# Shaping a minibinder against YbaB

Our target is YbaB, a bacterial nucleoid-associated protein. The sequence we work with may represent a single domain of it: MRFTENEMTQAMAGAAKSVLATRKDVRKKQLDVDQVWEQMTRYERFQVLDALGDQVLPVLVALPDVEVESGTRPTFTDEQVRETVEATIASDVGRLQRAVLQRTRVALVQAALAAVPPRQDPDALIVPDHL

The site is almost entirely helical, and against it we place a minibinder of 69 residues: SKEKEKIVEEQLETFEDMLEELGPEARKMYRKLLEEIARKSKSPASVTILAQATLIAIVAVFTEDKANQ

Co-folded model of the target and the binder:
Amino acid sequence: MRFTENEMTQAMAGAAKSVLATRKDVRKKQLDVDQVWEQMTRYERFQVLDALGDQVLPVLVALPDVEVESGTRPTFTDEQVRETVEATIASDVGRLQRAVLQRTRVALVQAALAAVPPRQDPDALIVPDHL
Amino acid sequence: SKEKEKIVEEQLETFEDMLEELGPEARKMYRKLLEEIARKSKSPASVTILAQATLIAIVAVFTEDKANQ
């Protein structure tokens, strides 16, 4: 699936916030994850995004291209997400390890997709220059 | 790298009761995944973040399949 640069930035921030929401201090104090993310330094946010990038970006790129009308966001079935995630996991991974990796990446990708803003201008898509 | 290894051990200790309840396979799998995360990650913060995401998935895998038995 092709996304704009802003869409990709918001998607990755959504995945990051989903992980921050699982932290013990955030859960126990019911902190606002958006505020936690904003209060982090630029370097701390980069560390989170760098850590999650290898888990999430290959899946977002590998999702099937769907038509997205202006003012809407792309949607995928749970099966589409699971199949795409499974295709990104190495073939030599054992069954239990694969199950855990699949669940982790599916959760991160779903959080990323939920954070994608409504499509504003499809002509602003990031188009790889391979020609 | 000793900071990343300390984080791995801290996560295992913090959740030891939960991991024992899930069984030795859950603990072995969680440790294996955390060690790989520590090896690939550039910072201790990244290890902590991925460890938390991985724990949730470990719990889901080892409890949801057992609930039907």
């Amino acid at each position: 699936m092709r996304f704009t640069e802003n869409e990709m930035t918001q998607a990755m921030a959504g995945a990051a916030k989903s992980v921050l929401a699982t932290r013990k201090d955030v859960r126990k104090k019911q902190l606002d994850v958006d505020q936690v993310w904003e209060q982090m330094t630029r370097y701390e946010r980069f560390q989170v995004l760098d850590a999650l990038g290898d888990q999430v970006l290959p899946v977002l790129v590998a999702l099937p291209d769907v038509e997205v009308e202006s003012g809407t966001r792309p949607t995928f079935t749970d099966e589409q997400v699971r199949e795409t995630v499974e295709a990104t996991i190495a073939s030599d991974v054992g069954r239990l390890q694969r199950a855990v990796l699949q669940r982790t990446r599916v959760a991160l990708v779903q959080a990323a997709l939920a954070a994608v803003p409504p499509r504003q201008d499809p002509d602003a898509l990031i188009v790889p220059d391979h020609l | 790298s000793k900071e990343k290894e300390k984080i791995v051990e801290e996560q295992l200790e913090t959740f030891e009761d939960m991991l024992e309840e899930l069984g030795p396979e859950a603990r072995k799998m969680y440790r294996k995944l955390l060690e790989e995360i520590a090896r690939k990650s550039k910072s201790p913060a990244s290890v902590t973040i991925l460890a938390q995401a991985t724990l949730i998935a470990i719990v889901a895998v080892f409890t949801e399949d057992k609930a039907n038995q």

At the outset, the binder's third helix lies across target residues V19 and T22, then Q47, V48 and A51, and a stretch from L96 to T104. Its second helix also meets that stretch. Every structure and outcome here comes from computation, and none from measurement. We make each variant from the best design so far, which I call the baseline.

## The hydrophobic contacts of helices 2 and 3

We begin with L33M in helix 2, where the binder's leucine rests against target Q97, V100 and L101. With this change, the binder is predicted to end up binding better. Methionine keeps the same partners, and binder L50 now lies against target Q55. Perhaps the flexible, unbranched side chain lets the helices settle more comfortably. L33M joins the baseline.

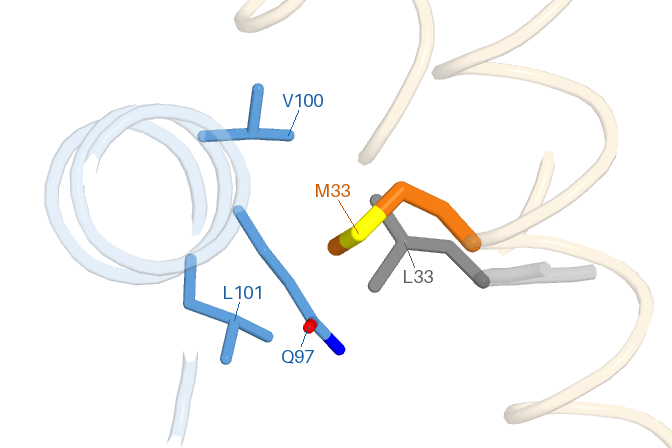
L33M on the binder, with the old side chain in gray, the new one in orange and target Q97, V100 and L101 in blue. Here and below, any dashes link polar atoms that lie close in one sampled model; the text goes by what most predictions agree on, which may be fewer bonds.

Next is I49L in helix 3, where the isoleucine sits among target V48, A51 and L52. I49L makes predicted binding far weaker. No reliable bound arrangement emerges, so we have no new contacts to inspect. Leucine matches isoleucine in size and is similarly greasy, but it branches farther from the backbone, which suggests that this patch is sensitive to shape. We keep isoleucine.

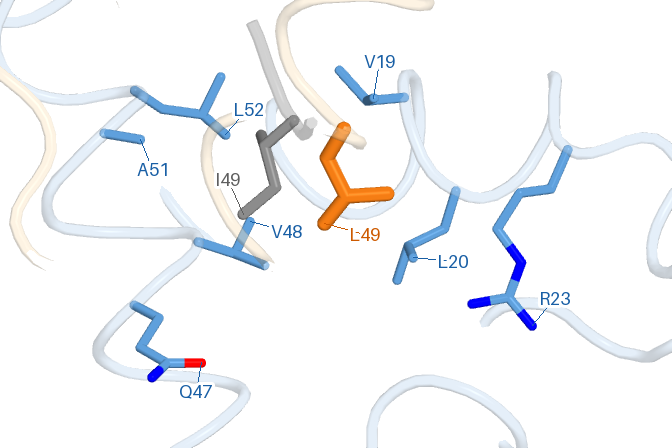
I49L on the binder, among target residues including V19, V48, A51 and L52.

## The edge of the site near R103 and Q97

Toward the end of helix 3, binder E64 forms a salt bridge with target R103, and here we try E64L. In the prediction, it appears detrimental to binding. Leucine only grazes R103 and has no charge to offer it, so the missing salt bridge is the likely cost. Glutamate stays.

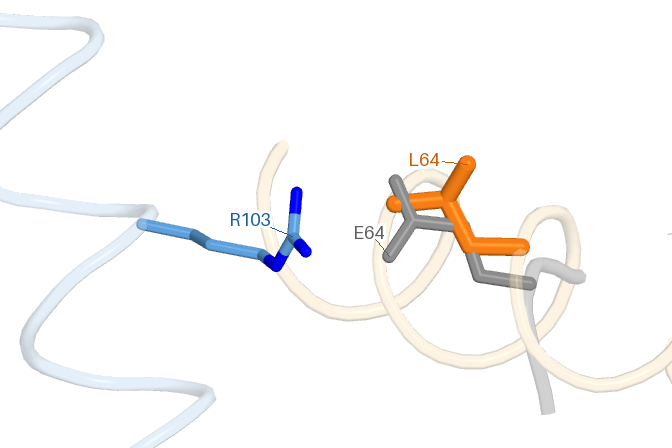
E64L on the binder, beside target R103.

K32S shortens a helix 2 lysine that just brushes target Q97. The computed consequence for complex formation is a loss. Serine makes no lasting contact with the target, although so faint an original contact hardly explains the result. Serine's lower preference for helices may contribute. We keep lysine.

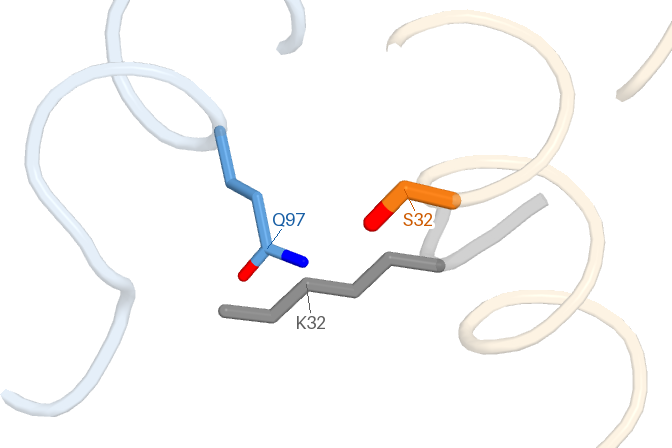
K32S on the binder, with target Q97.

We return to the glutamate paired with target R103, this time with E64Y. Carrying it, the modelled complex appears less stable than the baseline. Tyrosine finds no steady partner. Binder D65 takes up a salt bridge with R103, while binder V61 and F62 lose their packing against target A99 and L96, respectively. Both replacements point to the value of a negative charge at position 64, and a bridge from next door seems not to compensate. E64 remains.

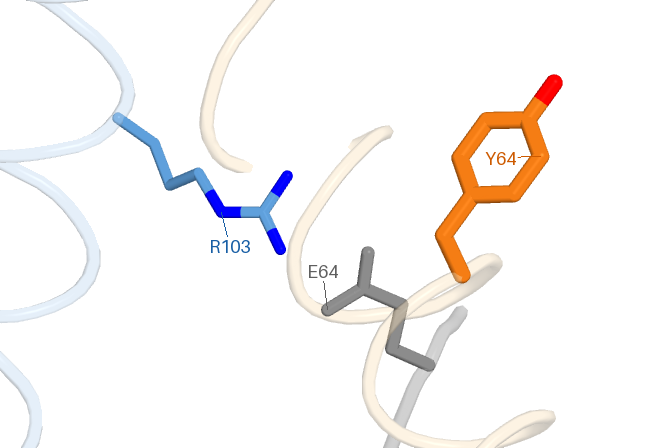
E64Y on the binder, beside target R103.

## The central face of helix 3

Now consider E25Q+K32E+I49K+T54D. In the baseline, binder E25 has no steady partner, K32 brushes target Q97, I49 nestles against V48, A51 and L52, and T54 grazes V100 and T104. With this set, the binder ends up far worse in predicted binding, and it cannot be placed on the target with confidence. Charges facing hydrophobic surface at 49 and 54 are plausible causes, since burying a charge means stripping away its water, but we cannot separate the four changes. None is kept.

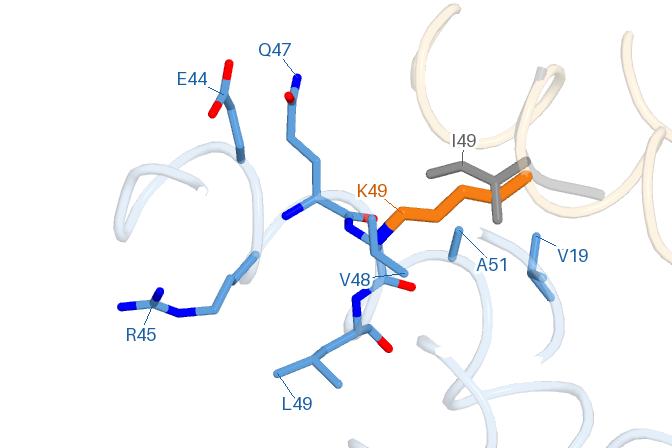
I49K, with the variant laid onto the earlier design's pose, among target residues including V19, Q47, V48 and A51.

A57V enlarges a helix 3 alanine that lies against target V100, R103 and T104. It makes computed binding far weaker, leaving no trustworthy picture of the complex. My inference is that the helices approach too closely here to admit valine's two extra methyl groups. The baseline stands.

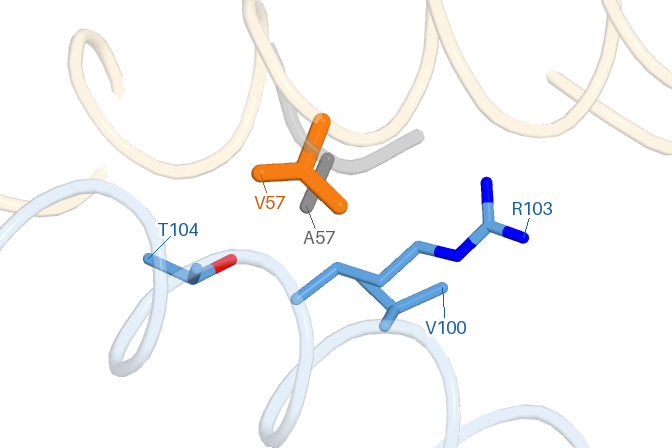
A57V on the binder, facing target V100, R103 and T104.

A57G takes the same alanine, with the same three neighbors, and removes its methyl group. This appears highly beneficial to predicted binding. The glycine backbone forms a hydrogen bond with target T104. Elsewhere, binder T14 meets target K24, binder D17 forms a salt bridge with target K28, and binder E36 hydrogen-bonds to target Q97. Glycine usually destabilizes a helix, but here it probably allows a closer approach that brings helix 1 into play, which also fits the valine result. A57G joins L33M in the baseline.

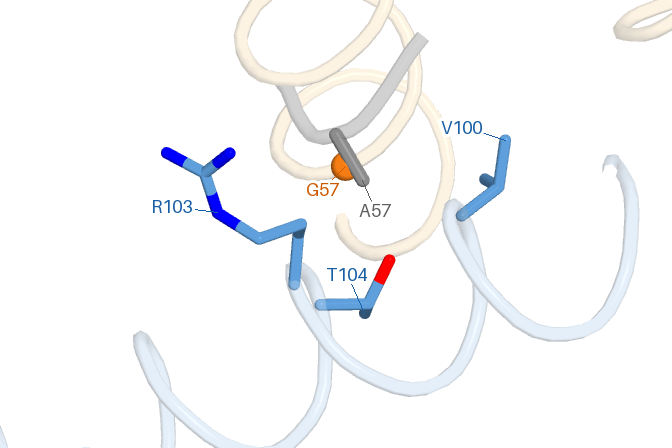
A57G on the binder, facing target V100, R103 and T104.

## The flanking helices

V8I adds a carbon to a helix 1 valine that has no regular contact with the target. For complex formation, the prediction shows essentially no difference. Isoleucine does not engage the target either. The hydrogen bond from binder E36 to target Q97 disappears, for reasons the contacts do not reveal. We stay with valine.

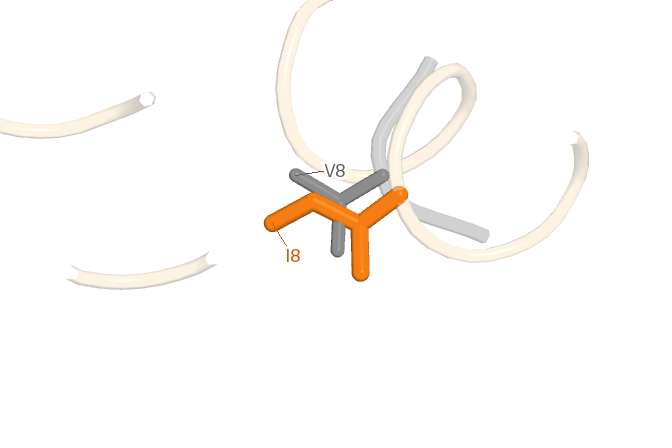
V8I on the binder, with no target residue near enough to draw.

In helix 2, M29Y replaces a methionine lying against target L96 and Q97. With tyrosine, the modelled complex appears about as stable as the baseline. The ring keeps the L96 contact and gives up Q97, so covering the leucine may be enough at this position. The change is not carried forward.

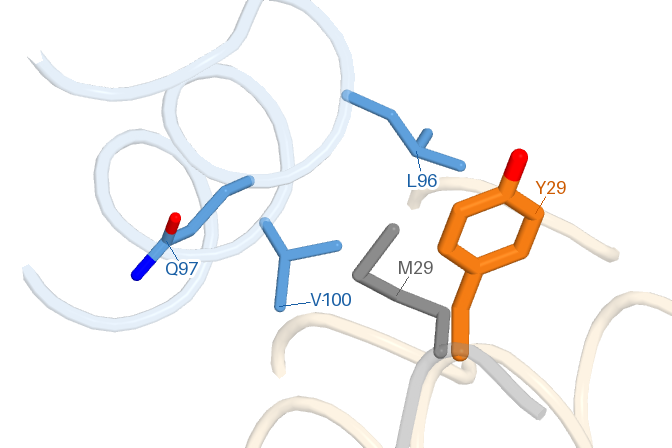
M29Y on the binder, near target L96, Q97 and V100.

## The surface around A51 and Q55

S46D puts a charge early in helix 3, where serine lightly touches target A51. The binder is expected to end up binding about as well as before. The aspartate sits close to target D50, another negative charge, and binder A45 loses its packing against target Q47. Water may screen the repulsion at this end of the site. We retain serine.

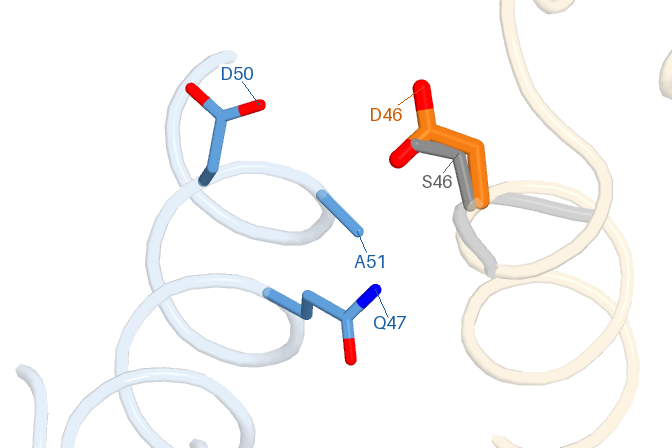
S46D on the binder, near target Q47, D50 and A51.

A53S adds a hydroxyl to a helix 3 alanine in glancing contact with target V19, L52, T104 and L108. It makes predicted binding little different. Serine hydrogen-bonds to target Q55, while binder L50 stops packing against that same glutamine. This looks like an even trade, and alanine stays.

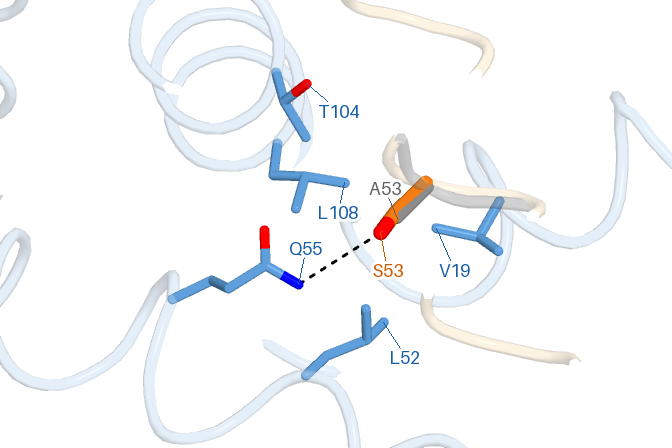
A53S on the binder, among target V19, L52, Q55, T104 and L108.

## The patch from L96 to T104

F15D+M33F+A53M+G57T involves all three helices. Beforehand, binder F15 skims target T22 and R27, M33 rests on Q97, V100 and L101, A53 has the light contacts we just saw, and G57 hydrogen-bonds to T104. Together, the changes appear severely detrimental to computed binding, and no dependable complex results. Threonine branches as valine does, so crowding at 57 is a reasonable suspicion, though the other changes could also contribute. We keep none of them.

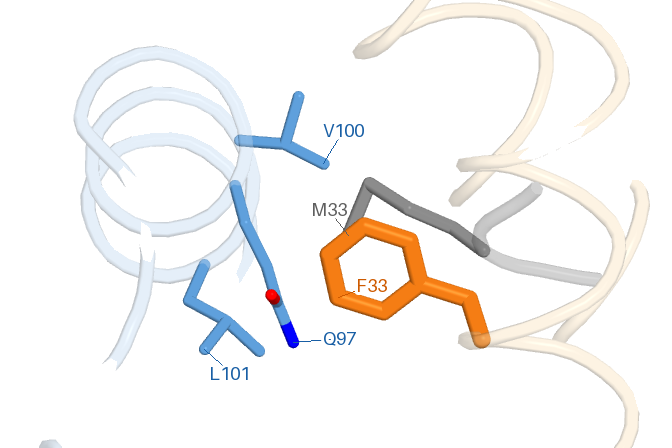
M33F on the binder, with target Q97, V100 and L101.

F62I replaces the ring that lies against target L96, late in helix 3. Its predicted consequence for complex formation is negligible. Isoleucine holds no steady contact, and helix 2 loosens: binder M29 and E36 lose their interactions with target Q97, and binder M33 its packing on target L101. The contacts do not explain why this costs so little. The baseline is unchanged.

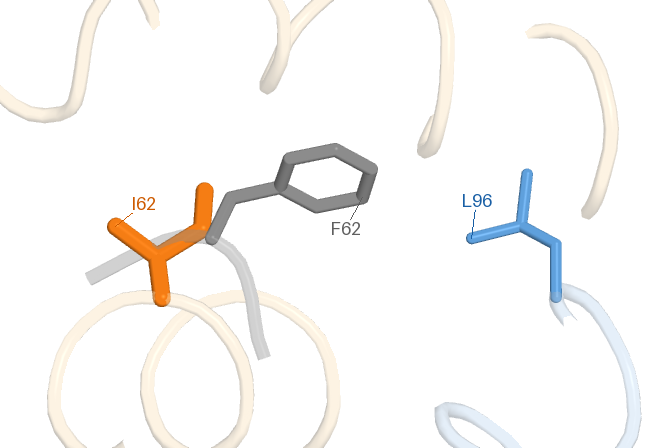
F62I on the binder, beside target L96.

F62V puts a still smaller residue in place of that ring on target L96. Carrying valine, the computed complex appears about as stable as the baseline. Valine also fails to engage the target, and the same helix 2 contacts go. The two variants suggest that the ring is dispensable, but neither offers an advantage, so phenylalanine stays.

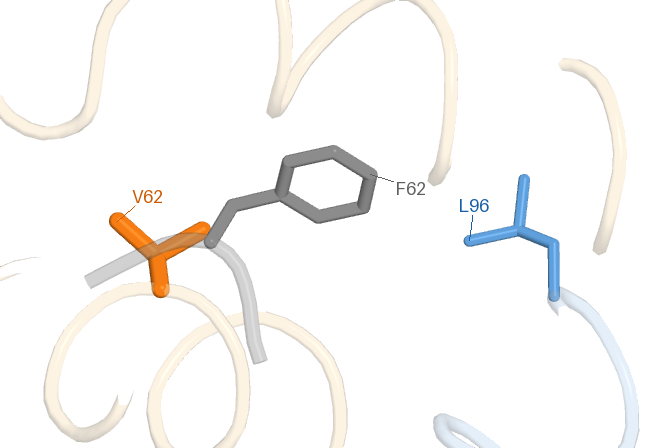
F62V on the binder, beside target L96.

## Helix 1 and the ends of helix 3

Now take T14D+F15N+S46E+D65I. Binder T14 lies against target K24, F15 skims T22 and R27, S46 brushes A51, and D65 has no steady partner. With these changes, the binder is predicted to end up binding better.

Binder D14 still lies against target K24, and N15 hydrogen-bonds to target R27. Binder E46 and I65 only graze target A51 and L96, respectively. Elsewhere, binder Q52 gains a backbone hydrogen bond with target T22 and binder A53 settles against target V19, while binder L50 loses its packing on target Q55. An acidic, polar face on helix 1 plausibly suits the target's basic K24, R27 and K28, but no change is tested alone, so the credit belongs to the set. All four enter the baseline.

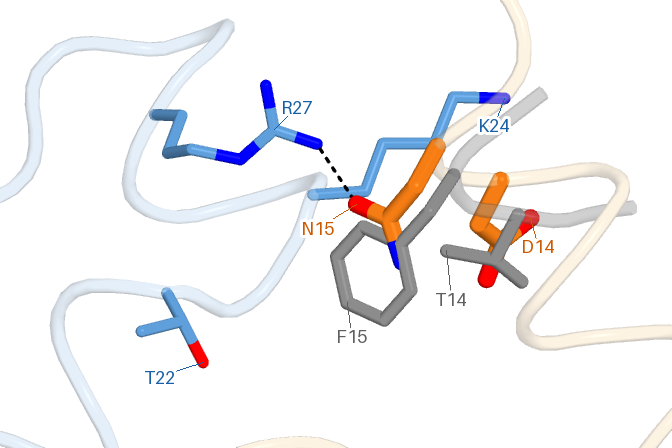
T14D+F15N on the binder, with target T22, K24 and R27.

## The side chains around V100

In M33R+L50F+I58K+F62V, the original binder residues are all hydrophobic. M33 rests on target Q97, V100 and L101, L50 lightly touches A51, L52 and Q55, I58 lies against V100, and F62 against L96. The combination makes predicted binding far weaker, with no credible bound arrangement. F62V alone makes little difference on the previous baseline, so suspicion falls on the others. Two positive charges beside target V100 seem a poor match, although added bulk at binder position 50 may matter too. We set this variant aside.

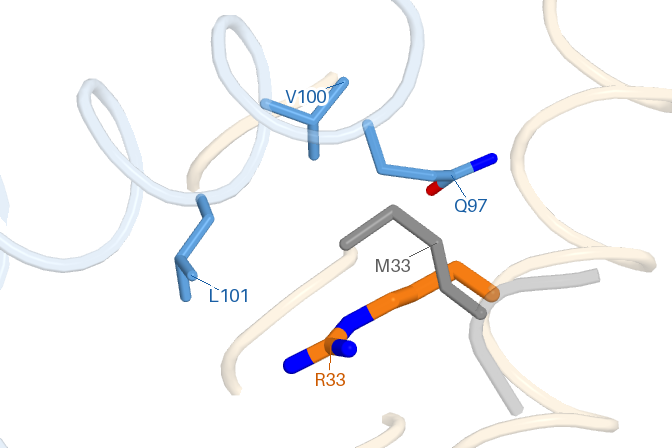
M33R on the binder, with target Q97, V100 and L101.

## The interface as a whole

The best design carries T14D+F15N+L33M+S46E+A57G+D65I and is predicted to bind far better than the start, with a confidently modelled interface. Here is its sequence: SKEKEKIVEEQLEDNEDMLEELGPEARKMYRKMLEEIARKSKSPAEVTILAQATLIGIVAVFTEIKANQ

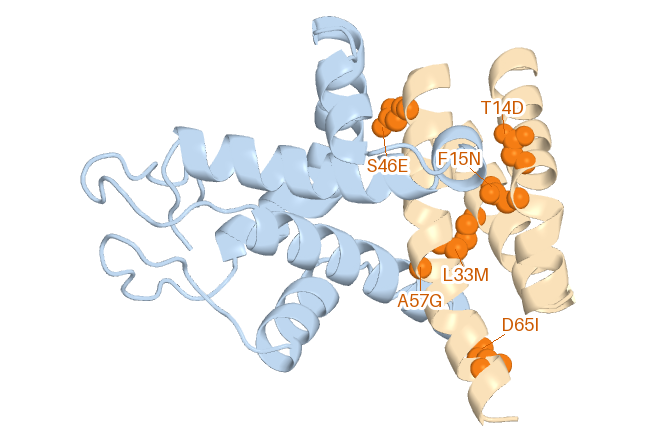
The whole final complex, with the target pale blue, the binder pale orange and the side chains that differ from the start as orange spheres.

So what does YbaB want from a binder? The predictions favor a closely fitting third helix, with glycine at 57 against target T104 and isoleucine at 49 against target V48, A51 and L52. They favor hydrophobic cover for target V100, supplied here by binder M33, I58 and V61, with methionine preferred to leucine at 33.

Around that core, they favor glutamate at 64 for target R103 and lysine over serine at 32. As a group, binder D14, N15 and D17 appear well suited to the target's basic patch. Binder positions 8, 29, 46, 53 and 62 tolerate the single changes tried.

What the predictions argue against is added bulk at 57, even a leucine at 49, loss of the charge at 64 and, more tentatively, new charges on the binder's hydrophobic face.